Researcher: A phenylalanine on a strand marks this site on the Barwin domain-containing protein from Agaricomycetes.

The target sequence is: MSSSLGFYTLFTTLAAFFFALTLAAPTSELRTRDFGGKATYFAVGLGSCGQQNVDSDYIVALNPSTYAGGAHCGKQLRITGKASGASATATVRDKCPGCGPGDLDMSPSLFSHFEPLEKGTFQVEWKFL

The starting 65-residue minibinder is: MKLQKLKELVSKFGFPSVQMDGPKLKLYPSNGREPNEEEKKLEEKIDEDFKTLSFDEFVKKYKNQ

How do they fit together?

Modeller: None of these binders has been made or assayed; structures and binding effects alike are predictions. The binder's first strand pairs with the stretch around that phenylalanine, target Phe42: binder Val18 and Met20 form backbone hydrogen bonds with target Ala43 and Tyr41. The binder's first helix lies alongside, and its second strand reaches target Pro97 and Gly98.

Researcher: Does S17Y make this binder stickier to the target?

Modeller: Yes, it is predicted to be far stickier. Ser17, on the binder's first strand, has no lasting contact. Tyrosine rests against target Phe42, Cys96 and Pro97 and hydrogen-bonds to Asp105, so it probably suits a nonpolar patch with a polar rim. Although binder Lys7 loses its bond to the target's Val44 backbone, this becomes the incumbent.

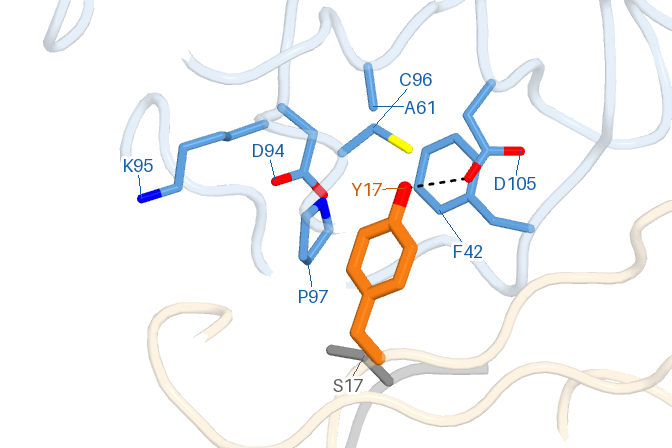
S17Y, with the old side chain gray, the new one orange, and target residues including Phe42, Cys96, Pro97 and Asp105 blue. Throughout, dashed lines are the polar contacts of just the one model drawn; some don't hold up in repeat predictions, and the text doesn't count them.

Researcher: What's the verdict on Q4L/Y17R/Q19K/M20F?

Modeller: Unfavourable, with much weaker predicted binding. Binder Arg17 trades the tyrosine's contacts for a salt bridge to target Asp94. Binder Leu4 loses the hydrogen bonds to target Val44 and Asp55, and Lys19 those to target Thr40 and Asp105, while binder Phe20 preserves methionine's contacts. The new bridge apparently cannot cover the losses.

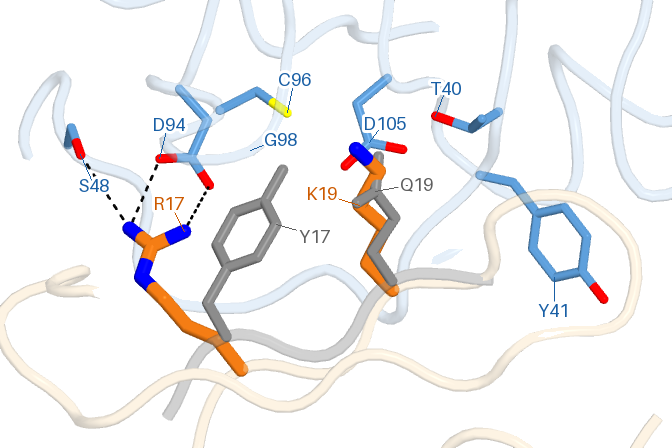
Y17R/Q19K near target Thr40, Asp94 and Asp105.

Researcher: What verdict would you give Y28L for binding the target?

Modeller: Unfavourable; computed binding goes down. Tyr28, on the binder's second strand, covers target Pro97 and Gly98, whereas leucine reaches only the proline. Despite contacts gained elsewhere, a flat ring seems to fit this loop better than a branched chain.

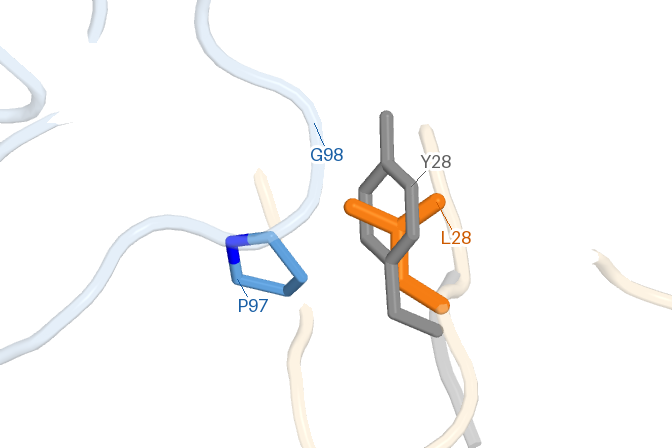
Y28L beside target Pro97 and Gly98.

Researcher: Does Q4N/K7I/Y17M/Y28S do anything to binding at all?

Modeller: Yes, it is predicted to weaken it greatly. No reliable placement emerges, so the new contacts are unknown. The binder gives up both rings that meet target Pro97, a plausible cause, but its helix contacts at Gln4 and Lys7 are edited too.

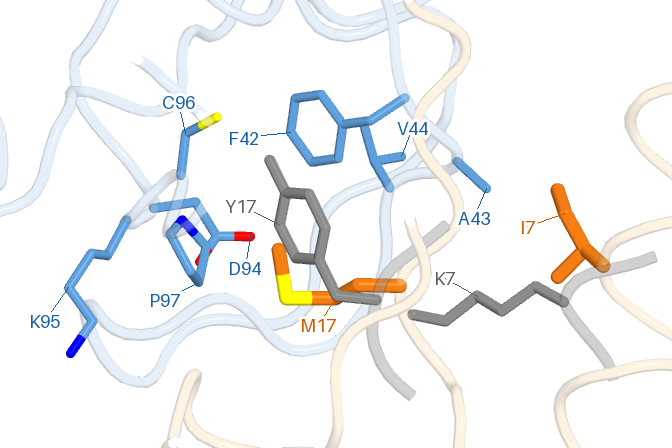
Y17M/K7I near target Phe42, Ala43 and Pro97.

Researcher: Would ordering V18I/M20L/G22A/N31D give me a better binder than I have now?

Modeller: No, a far worse one is expected. The strand pairing survives, but binder Ala22 merely leans on target Gly120, where glycine makes a backbone hydrogen bond. Binder Asp31 loses a faint contact with target Lys95, and binder Gln4 loses its hydrogen bonds. Glycine's flexibility may matter, though this step doesn't isolate it.

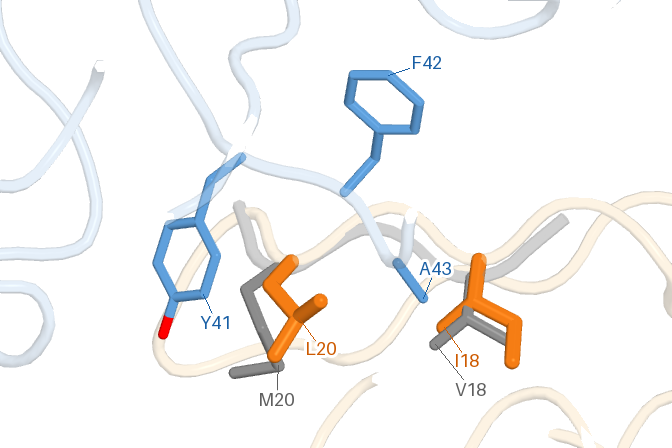
M20L/V18I along target Tyr41, Phe42 and Ala43.

Researcher: Does S30V/N31E/L42E/K63F make the binder stickier?

Modeller: No, much less sticky in the prediction. The binder's loop residue Glu31 gains hydrogen bonds to target Ser48 but brings its negative charge close to target Asp94. Repulsion may outweigh the gain. Binder positions 30, 42 and 63 have no stable target contact before or after, so any effect there is probably indirect.

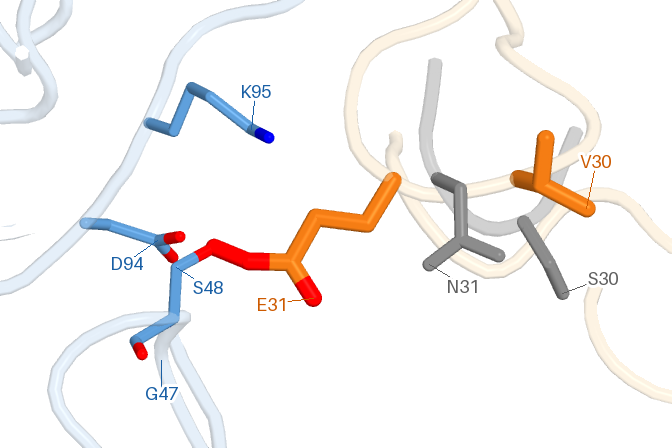
N31E/S30V near target Ser48, Asp94 and Lys95.

Researcher: What's the verdict on L3V/Y17D/Q19E/D21P?

Modeller: Unfavourable, with far weaker modelled binding and no trustworthy arrangement. Acids replace the binder residues that hydrogen-bond to target Asp105, which could repel them. Proline removes the charge that pairs with target Lys38, and valine shortens binder Leu3, which lies against target Tyr41, Phe42 and Ala43.

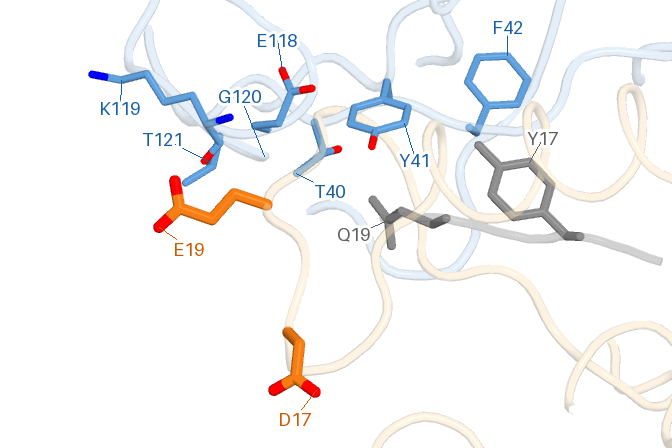
Y17D/Q19E laid onto the incumbent's pose, near target Thr40, Tyr41 and Phe42.

Researcher: What verdict would you give Y17L/D21Q/G22I/Y28L?

Modeller: Unfavourable; predicted binding drops sharply, and the docking is uncertain. The binder loses its rings against target Pro97, its acid opposite target Lys38 and its glycine beside target Gly120. Leucine at binder position 28 already fares worse alone, but the other edits can't be separated.

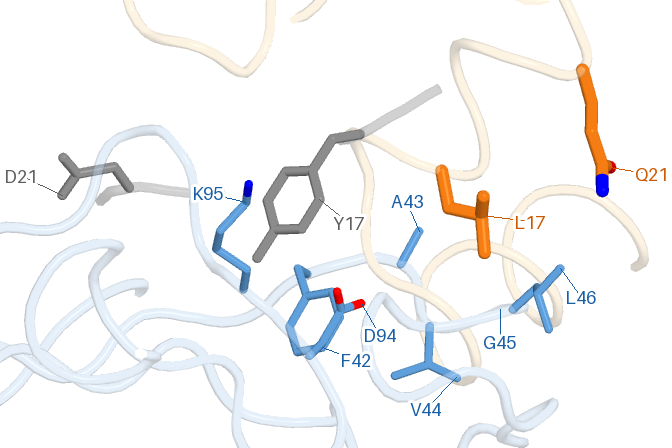
Y17L/D21Q overlaid on the incumbent's pose, near target Phe42, Ala43 and Asp94.

Researcher: Does M1Q do anything to binding at all?

Modeller: Not really, it's predicted to be neutral. At the binder's tip, methionine and glutamine both just graze target Asp55, so there is probably little to gain or lose. The incumbent still carries only S17Y.

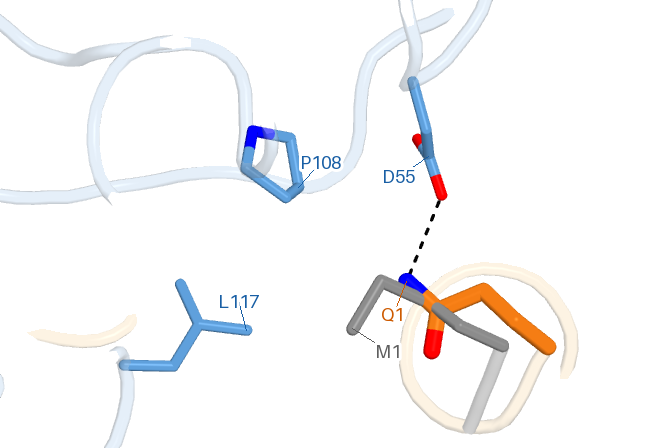
M1Q near target Asp55, Pro108 and Leu117.

Researcher: Would ordering K7S/V18A/Q19E/Y28Q give me a better binder?

Modeller: No, a much worse one by prediction, with no dependable placement. Binder Glu19 would put an acid beside target Asp105, and binder Gln28 lacks the ring that covers target Pro97 and Gly98. The other edits trim the binder's side chains around target Ala43. Any of these could contribute.

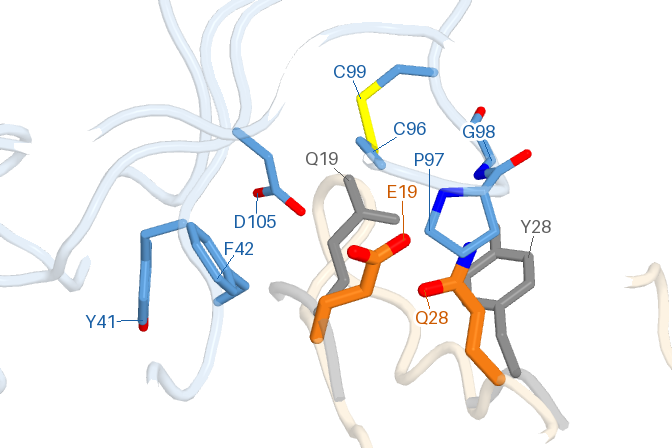
Q19E/Y28Q laid onto the incumbent's pose, near target Pro97, Gly98 and Asp105.

Researcher: Does Q4R/Y17I/M20H/G22H make it stickier?

Modeller: No, far less sticky as modelled, and its position is unresolved. Binder Ile17 has neither ring nor hydroxyl, and Arg4 replaces a hydrogen-bonding glutamine. The histidines would make the contact with target Tyr41 more polar and add bulk beside target Gly120, possibly disturbing the strand pairing.

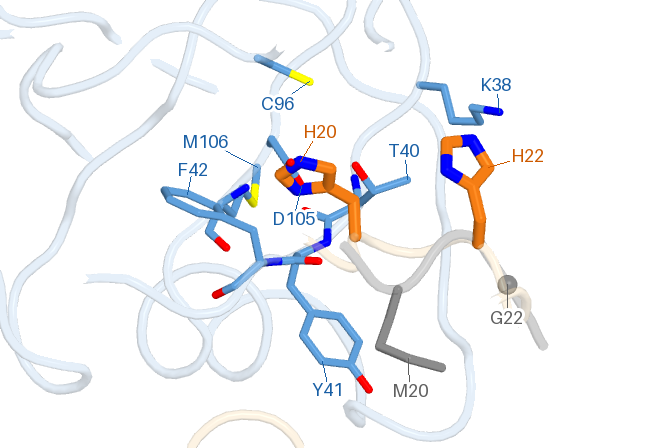
M20H/G22H overlaid on the incumbent's pose, near target Lys38, Thr40 and Tyr41.

Researcher: What's the verdict on Y17I/D21S/G22Y/G32V?

Modeller: Unfavourable, with much weaker binding expected and no convincing complex. Besides losing Tyr17 and the salt bridge to target Lys38, the binder swaps loop glycines near target Gly120 and Pro97 for bulky residues. That might strain its loops or crowd the target.

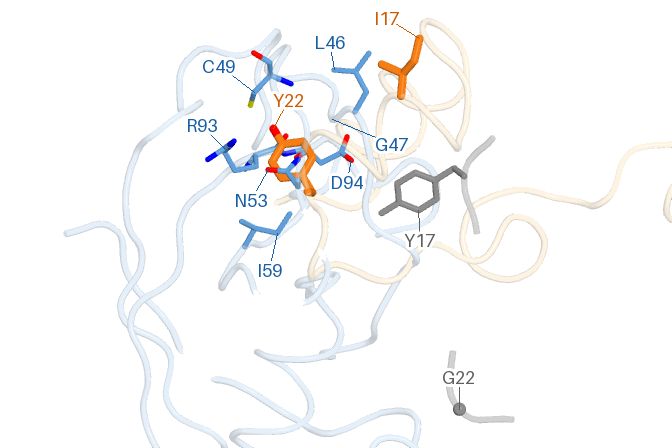
Y17I/G22Y laid onto the incumbent's pose, near target Leu46, Gly47 and Asp94.

Researcher: What verdict would you give M1L/L3Y/Y17R/Q19F?

Modeller: Unfavourable; computed binding falls steeply, and the new contacts can't be trusted. Binder Phe19 cannot supply glutamine's side-chain hydrogen bonds to target Thr40 and Asp105. The binder also loses its ring at position 17 and gains a possibly oversized one at position 3, both beside target Phe42.

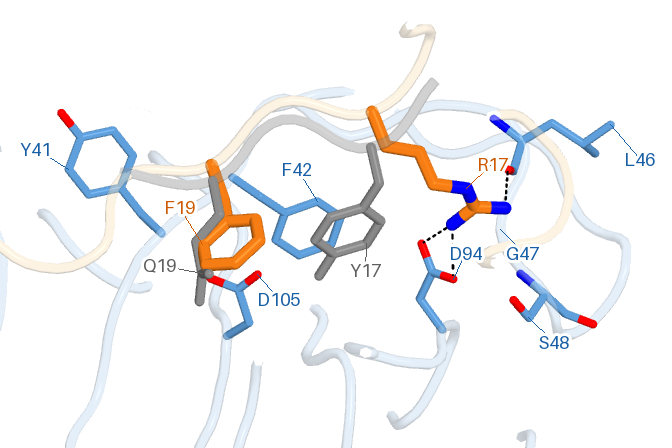
Y17R/Q19F near target Phe42, Asp94 and Asp105.

Researcher: Does M1R/Y17I/V18D/Y28F do anything to binding?

Modeller: Yes, it greatly weakens predicted binding, leaving no clear docking. Binder Phe28 keeps a ring, so suspicion falls more on losing Tyr17, or on placing aspartate, a poor strand former, where the binder pairs with target Ala43.

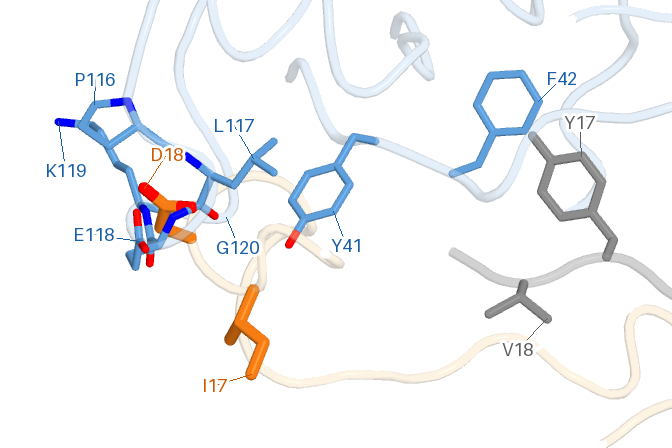
Y17I/V18D overlaid on the incumbent's pose, near target Tyr41, Phe42 and Gly120.

Researcher: Would ordering Q4K/Y17S/Y28F/K63E give me a better binder?

Modeller: No, the prediction is a far worse binder. Returning binder position 17 to serine removes its contacts, which fits the first step in reverse. However, binder Lys4 also lets go of target Val44 and Asp55, and binder Gln19 loses its bond to target Asp105. Binder Phe28 keeps its packing, and Glu63 stays off the interface.

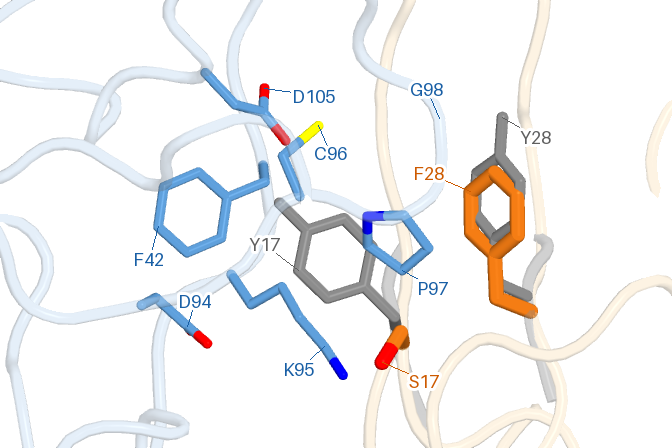
Y17S/Y28F near target Phe42, Pro97, Gly98 and Asp105.

Researcher: Does Y28F alone make it stickier?

Modeller: No, about equally sticky as predicted. Phenylalanine covers target Pro97 and Gly98 as tyrosine does, although binder Gln19 stops resting on target Thr40. Together with the leucine result, this suggests the ring matters and the hydroxyl is dispensable. The incumbent is unchanged.

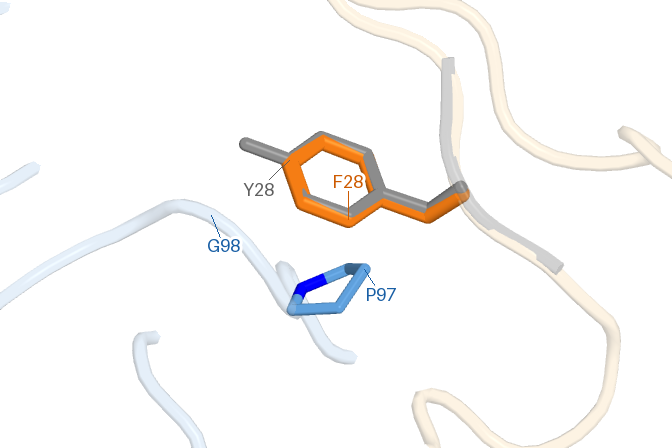
Y28F beside target Pro97 and Gly98.

Researcher: What's the verdict on M1Q/Y28F/N31G/K63E?

Modeller: Favourable: predicted binding improves, and all four edits join S17Y in the incumbent. The contacts don't explain why. Binder Gly31 brushes target Lys95 as asparagine does, binder Glu63 has no steady partner on the target, and binder Gln19 loses its packing on target Thr40 and its bond to Asp105. M1Q and Y28F are each neutral alone, so the gain may come from N31G, K63E or the combination.

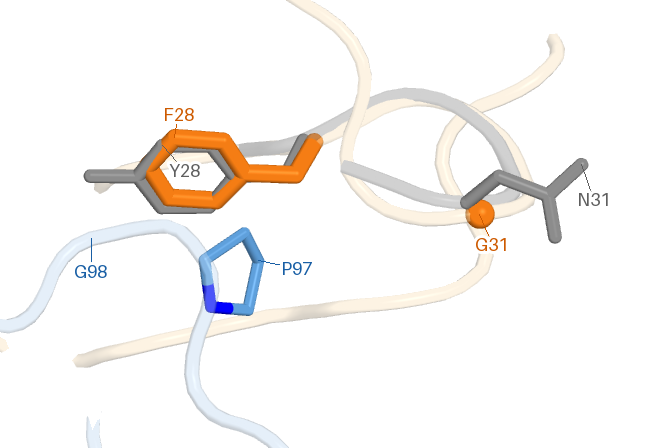
Y28F/N31G with target Pro97 and Gly98.

Researcher: What verdict would you give L3W/Y17F/D21Y/G22Q?

Modeller: Unfavourable; modelled binding falls far below the new incumbent's, with no reliable placement. Binder Phe17 lacks the hydroxyl that meets target Asp105. But the binder also loses its acid opposite target Lys38 and grows at positions 3 and 22, so the hydroxyl's own worth remains unknown.

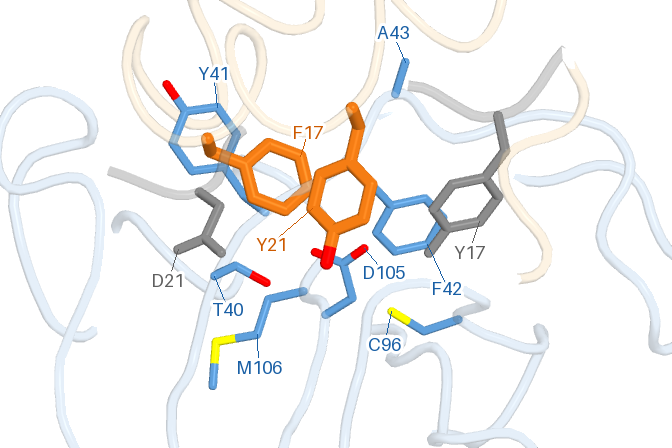
Y17F/D21Y laid onto the incumbent's pose, near target Thr40, Phe42 and Asp105.

Researcher: Does L3I/K7Y/K26R/F28D do anything to binding at all?

Modeller: Yes, it is predicted to weaken it a great deal. Binder Ile3 and Tyr7 keep the helix contacts, while Arg26 loses a glancing touch on target Gly98. Binder Asp28 reaches target Pro97 but no longer Gly98. Replacing a ring with a charge there is a plausible cost, even though binder Gln19 recovers its earlier contacts.

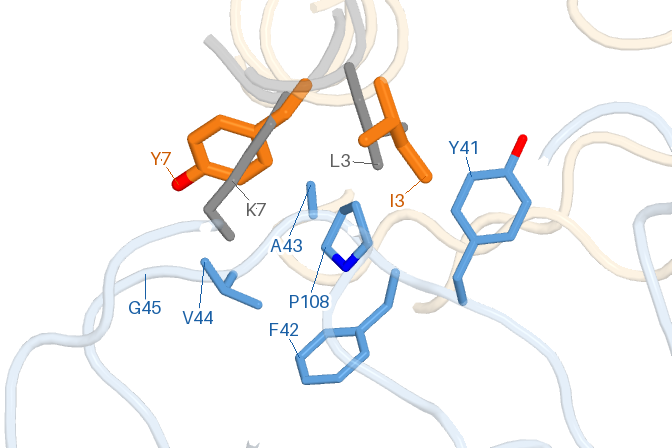
L3I/K7Y near target Tyr41, Phe42 and Ala43.

Researcher: Which design comes out best overall?

Modeller: The one carrying M1Q/S17Y/Y28F/N31G/K63E. It is predicted to bind far better than the start, with a confidently modelled interface.

Its sequence is: QKLQKLKELVSKFGFPYVQMDGPKLKLFPSGGREPNEEEKKLEEKIDEDFKTLSFDEFVKKYENQ

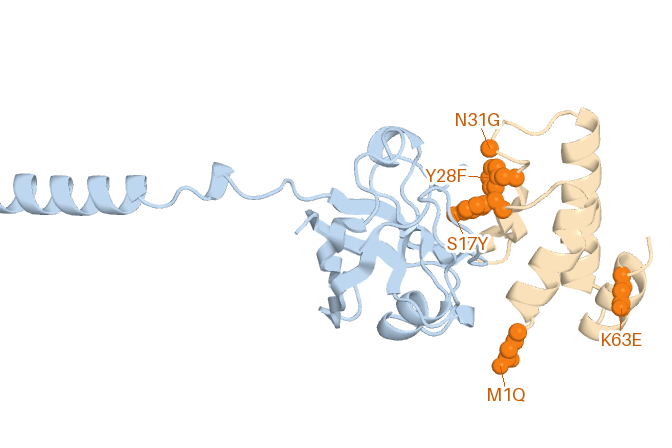
The final complex, with the target pale blue, the binder pale orange and side chains that differ from the start as orange spheres.

Researcher: So what does this target want from a binder?

Modeller: The predictions favour a strand that pairs with the target's backbone, supported by aromatic rings. The clearest evidence is for tyrosine at binder position 17, covering target Phe42, Cys96 and Pro97 while bonding to Asp105, and for tyrosine or phenylalanine at binder position 28, over target Pro97 and Gly98.

The rest comes from combined edits and is less certain. Binder Val18 and Met20 pair with target Ala43 and Tyr41, suggesting nonpolar residues comfortable in a strand. Neutral, polar Gln19 on the binder meets target Thr40 and Asp105, the binder's acidic Asp21 answers target Lys38, and its small Gly22 bonds to target Gly120. On the binder's helix, nonpolar Leu3 covers target Tyr41 and Phe42, while binder Gln4 hydrogen-bonds to target Val44 and Asp55.

The predictions argue against removing either ring and, more tentatively, against placing acids near target Asp94 or Asp105, giving up the salt bridge, or adding bulk at binder position 22.